Biochemist: The target is an archaeal protein with a polymerase beta nucleotidyltransferase domain, and the site mixes greasy side chains with carboxylates. How does a nanobody cover the first without stranding the second away from water?

The target sequence: MSVNNIQFTKTEIIILKFIFKHFKERYNARKIAKKLDLNHAHTNKLCNLLSKKNLLTKKYIGNSIYYKFKYNDEFAIGFIRYILSLEINYFPKWHKVLLYNLNKFNDLIEFGCIFGSSIVNSNFNDIDVFLIYDKKNVKKIKNIKKEIMVSGLVDKPIRYVEITSLDFDKNIDDPIFYNIFSKNIIFYNPKKYVELVIKWLN

The starting nanobody, numbered sequentially like the target: QVQLQESGGGLVQAGGSLRLSCKASGITSSWYRRTWYRQAPGKERELVALIMSEMLRYTVDSVKGRFTISRDNVQNTVYLEMNNLKPEDTAVYYCNARLRGRKLEYWGQGTQVTVSS

Structural biologist: It starts with CDR2 lying across target V161, I163, I176 and F177, and with salt bridges from binder R33 to target D174 and binder K64 to target D126 and D128. All structures and outcomes here are computed, not measured. Each trial edits the template, meaning the best design so far.

Biochemist: What does Y58->D do in CDR2?

Structural biologist: Predicted affinity falls sharply. Y58 rests against target R159 and I176, and the variant has no reliable placement. Aspartate might seem a partner for arginine, but it is short and probably a poor cover for isoleucine.

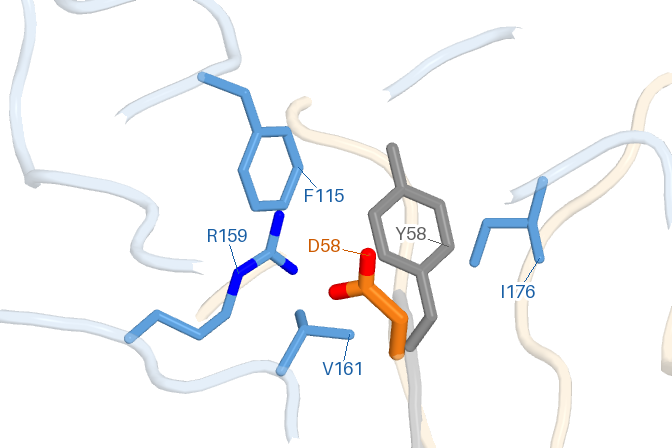
Y58->D overlaid on the template's pose near target R159 and I176, with the old side chain gray, the new orange and target residues blue. In every panel, a dashed line is a polar contact in that particular model; a bond that most other predictions lack is treated as absent in the text.

Biochemist: And M52->L, in the same loop?

Structural biologist: It is predicted to be neutral. Leucine touches target N171, D174 and F177 just as methionine does, so either hydrophobic shape seems to serve. The template keeps M52.

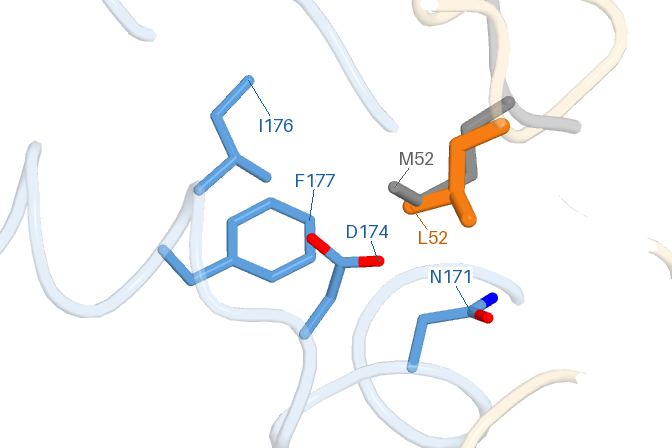
M52->L with target N171, D174 and F177.

Biochemist: What about S53->K with M55->I?

Structural biologist: The predicted effect is strongly negative. In the template, S53 meets target D167, while M55 lies along target Y133, E162, I163 and T164. The variant finds no convincing pose. Lysine's length or isoleucine's branching near the backbone could be responsible.

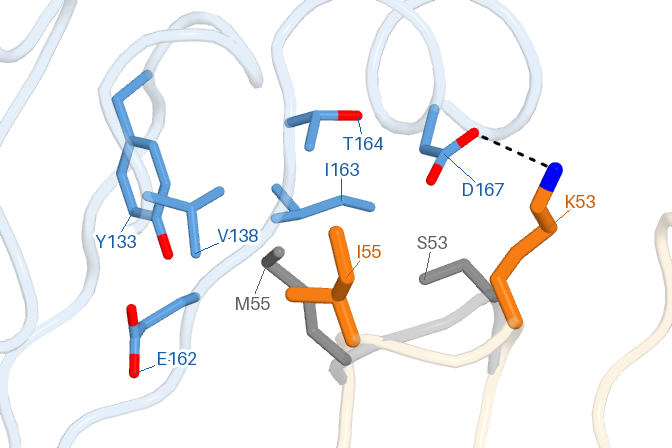
S53->K and M55->I with target Y133, E162, I163, T164 and D167.

Biochemist: Suppose S53->R comes with R100->K in CDR3.

Structural biologist: That is expected to be a much weaker binder, with no dependable pose. R100 sits near target K170, and lysine preserves that like-charge pairing. Arginine at 53 could in principle pair with target D167, but may be too big for the serine's place.

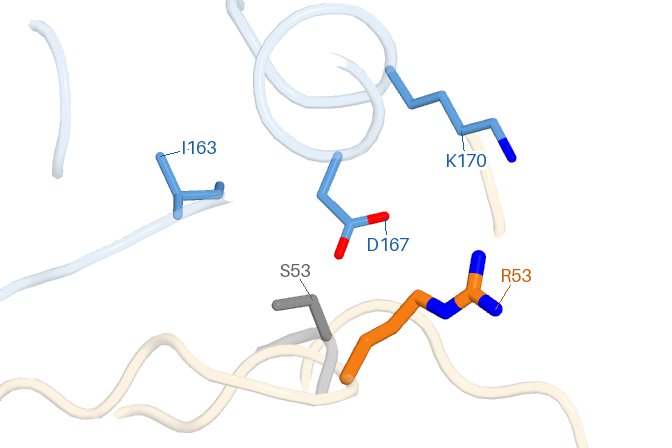
S53->R with target I163, D167 and K170.

Biochemist: How does R33->Y in CDR1 fare with Y58->K?

Structural biologist: Predicted binding is far weaker, and the model cannot settle on a complex. Tyrosine cannot reproduce R33's salt bridge to target D174, and lysine replaces a ring with a positive charge beside target R159. Either could be costly.

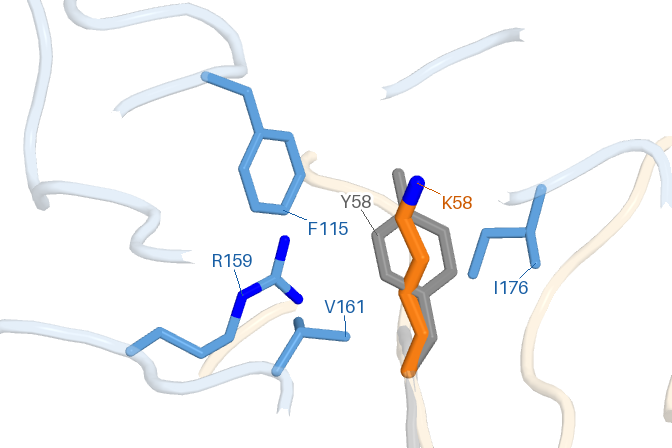
Y58->K overlaid on the template's pose near target R159 and I176.

Biochemist: And Y58->F alone?

Structural biologist: It is predicted to be strongly deleterious, leaving no trustworthy pose. Only the hydroxyl goes, so a ring alone appears insufficient. The template's contacts with target R159 and I176 don't explain so large a loss.

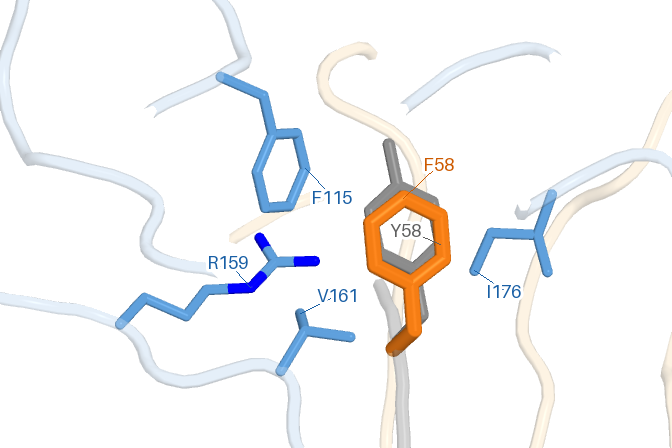
Y58->F with target F115, R159, V161 and I176.

Biochemist: What happens with M55->L in CDR2?

Structural biologist: Predicted affinity rises, and this becomes the template. Leucine has the same target neighbors as methionine: Y133, E162, I163 and T164. The contacts therefore don't explain the gain, though a less flexible side chain may cost less to hold in place.

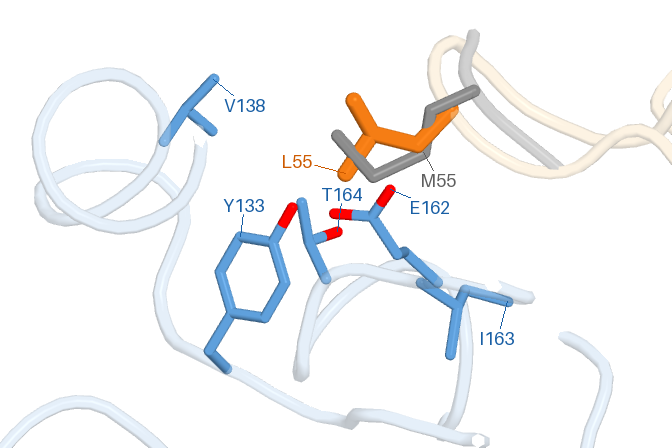
M55->L with target Y133, E162, I163 and T164.

Biochemist: How about R33->F with R100->Y?

Structural biologist: Predicted affinity drops steeply, and no credible complex emerges. The edits remove R33's salt bridge to target D174 and the arginine at 100, which in this template hydrogen-bonds to the backbone of target K170. The rings probably substitute poorly for those polar contacts, though the blame can't be divided.

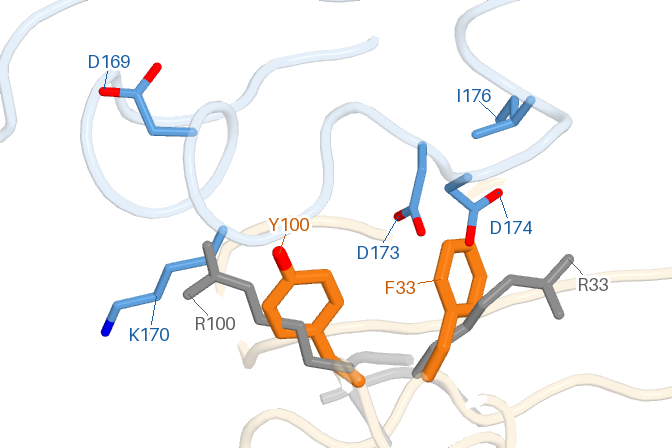
R33->F and R100->Y overlaid on the template's pose near target K170 and D174.

Biochemist: And R33->Y with L56->R in CDR2?

Structural biologist: The predicted effect is heavily negative, with the placement left uncertain. The D174 salt bridge is again forfeited. L56 nestles among target V161, I163 and F177, where a charge would presumably be hard to bury.

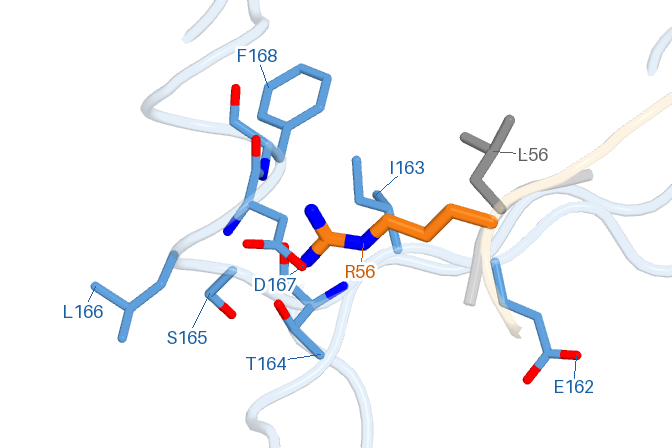
L56->R overlaid on the template's pose near target E162, I163 and T164.

Biochemist: What does M52->L do now that L55 is present?

Structural biologist: Predicted binding is essentially unchanged, so the template stays. Leucine keeps target N171 and F177 but leaves D174. A hydrogen bond from binder S53 to target D167 and a salt bridge from binder R98 to D174 also disappear, apparently at little net cost.

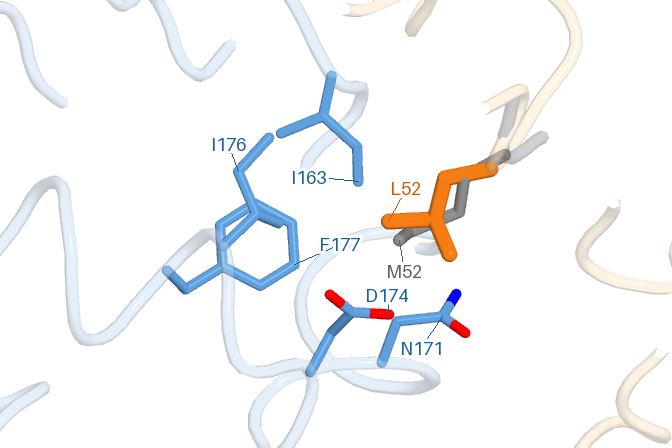
M52->L with target N171, D174 and F177.

Biochemist: What about S53->T with L56->F?

Structural biologist: This is expected to be a stronger binder, and both edits enter the template. F56 keeps target V161, I163 and F177, adds F130, E162 and I180, and makes a backbone-to-backbone hydrogen bond with E162. Binder L55 gains such a bond too, while leaving target Y133, I163 and T164. T53 still touches target D167, without serine's hydrogen bond. A larger ring filling the hydrophobic patch is a plausible cause, but neither edit is tested alone.

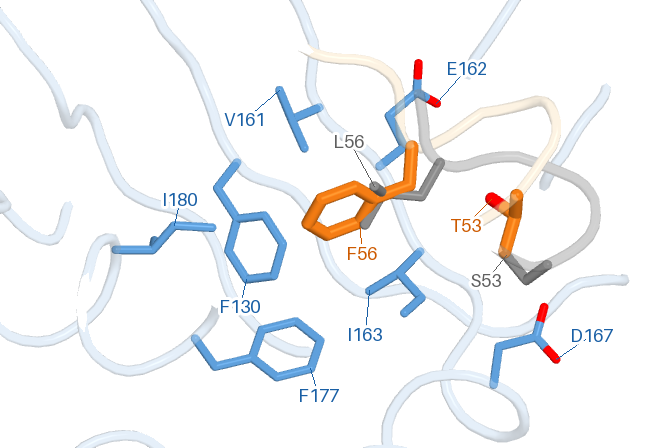
S53->T and L56->F with target F130, V161, I163, D167, F177 and I180.

Biochemist: And S29->P in CDR1 together with M52->L?

Structural biologist: The pair is predicted to be beneficial and is carried forward. Neither residue at 29 makes lasting contact with the target. Position 52 trades target D174 for N171 and keeps F177, while framework D61 gains a hydrogen bond to the backbone of target S117. The backbone hydrogen bonds from binder L55 to E162 and T59 to R159 go, as does K64's salt bridge to D126. Proline may stiffen CDR1, since M52->L alone looks neutral on earlier templates, but the credit stays with the pair.

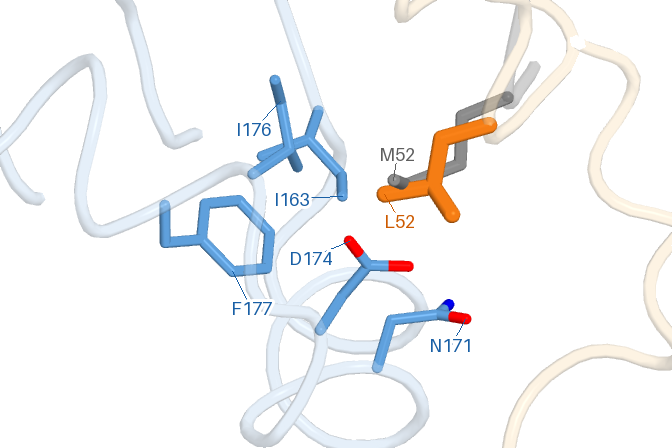
M52->L with target N171, D174 and F177.

Biochemist: What does R100->K do by itself?

Structural biologist: The predicted effect is negligible, and R100 stays. Both side chains only graze target N171. That suggests, on a different template, that S53->R is the likelier culprit in their earlier pairing.

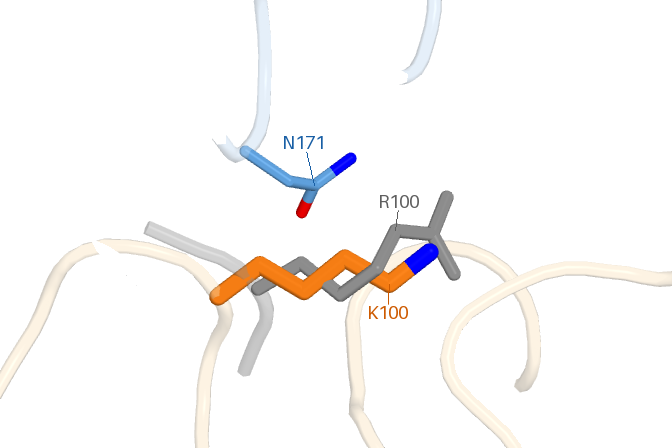
R100->K beside target N171.

Biochemist: How about R57->I in CDR2 with G101->R in CDR3?

Structural biologist: Predicted affinity holds about level, and neither is kept. Position 57 skims target V161 either way, and R101 just reaches target K170, where glycine has no steady contact. Binder D61 loses a hydrogen bond to target S117.

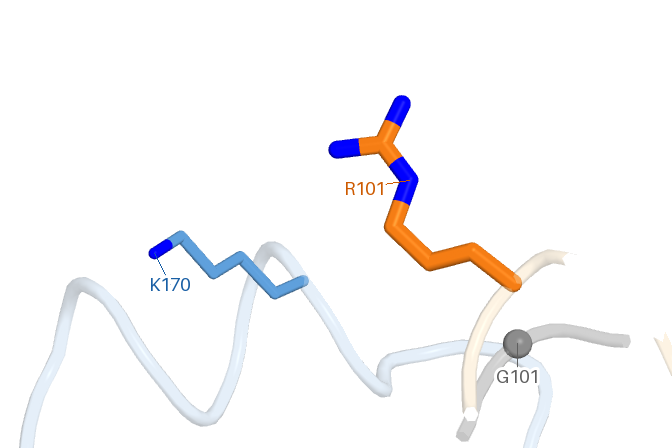
G101->R beside target K170.

Biochemist: And S30->D in CDR1 with R57->I?

Structural biologist: They are predicted to be neutral, leaving the template as it is. Position 30 stays clear of the target and 57 remains marginal. Binder L55 regains its backbone bond to target E162 while D61 loses a bond to S117, perhaps an even trade.

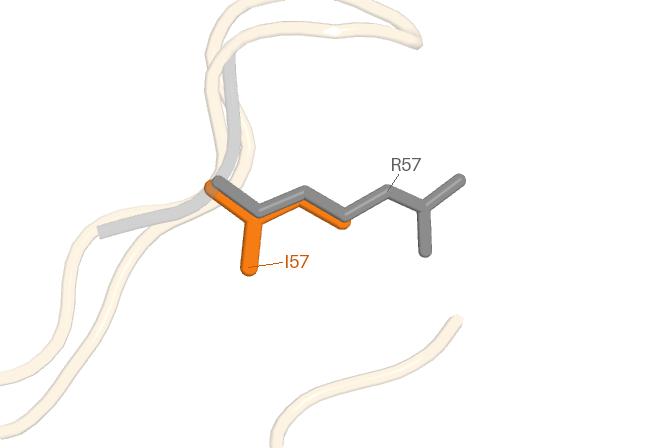
R57->I, with no target residue near enough to draw.

Biochemist: What comes of L50->S with R57->M, both in CDR2?

Structural biologist: Predicted binding is weaker. Serine still touches target I176, which binder R33 and L47 now also reach, and L55 recovers its E162 bond. But binder L52 loses target N171 and F177, and T53 loses D167. With M57 hardly meeting target V161, I suspect that shrinking L50 lets the loop shift.

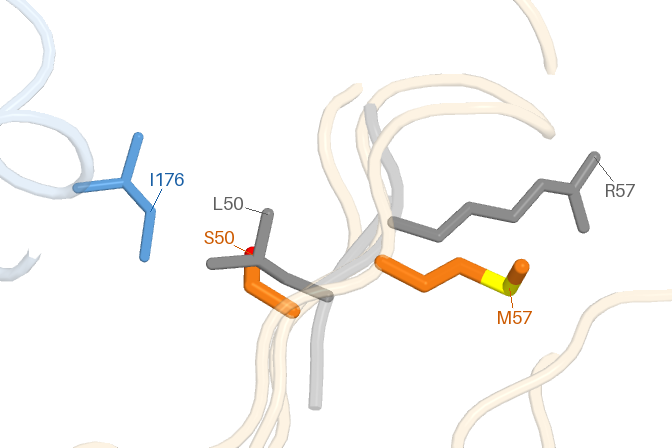
L50->S and R57->M with target I176.

Biochemist: And R57->I with R100->K?

Structural biologist: Predicted affinity hardly moves, so neither is adopted. Both positions remain at the fringe, by target V161 and N171 respectively. Binder L55 again gains its E162 bond as D61 loses one to S117.

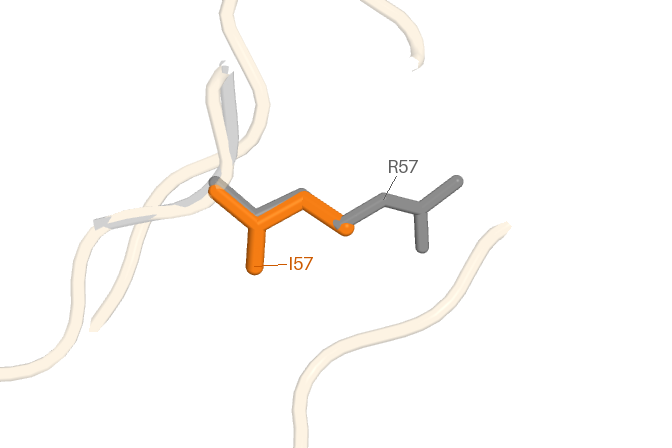
R57->I, without any target residue in drawing range.

Biochemist: What about F56->G with R100->Y?

Structural biologist: That is expected to be a far weaker binder, with no believable pose. Glycine removes the ring that sits among target F130, V161, I163, I176, F177 and I180, and loosens a backbone bonded to E162. That probably outweighs changing R100, which only brushes target N171, though the edits aren't separated.

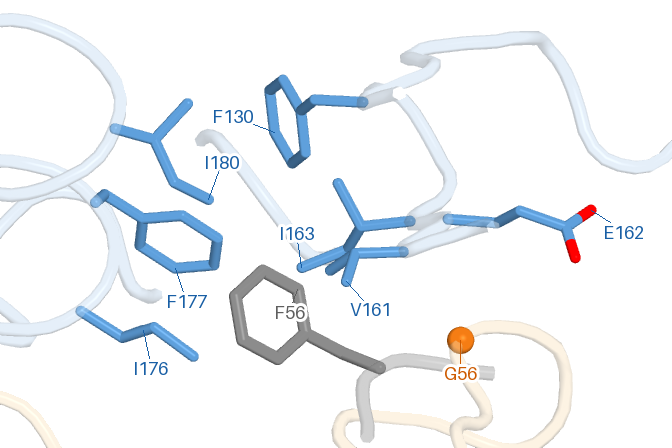
F56->G with target F130, V161, I163, I176, F177 and I180.

Biochemist: Which design comes out best overall?

Structural biologist: The one carrying S29->P, M52->L, S53->T, M55->L and L56->F. Its predicted binding is far stronger than the starting design's, and its interface is modelled with confidence.

Its sequence: QVQLQESGGGLVQAGGSLRLSCKASGITPSWYRRTWYRQAPGKERELVALILTELFRYTVDSVKGRFTISRDNVQNTVYLEMNNLKPEDTAVYYCNARLRGRKLEYWGQGTQVTVSS

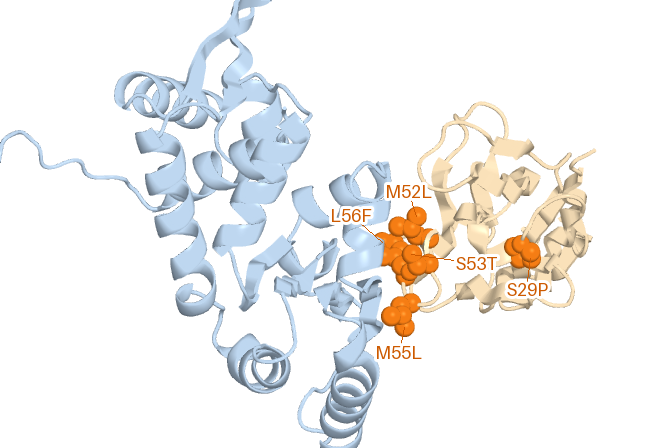
The final complex, with the target pale blue, the binder pale orange and side chains that differ from the start as orange spheres.

Biochemist: So what does this target want from a binder?

Structural biologist: The predictions favor a hydrophobic CDR2 with polar contacts around it. Binder F56 supplies a large ring for the patch around target F130, V161, I163 and F177. Leucines suit binder positions 50, 52 and 55, against target I176, F177 and E162 respectively, although methionine also serves at 52. Position 58 wants tyrosine: in the final model it touches target F115, I176 and I180 and hydrogen-bonds to N179, which may explain why phenylalanine falls short.

Around that core, they favor a small polar residue at binder 53 beside target D167, and R33 paired with target D174. Framework K64 bridges to target D128, and D61 bonds to S117. Binder positions 30, 57 and 101 look tolerant, and 100 accepts lysine.

Avoid replacing Y58. Long cations at 53, aromatics at 33, serine at 50, and arginine or glycine at 56 also accompany predicted losses, though each comes paired with another edit.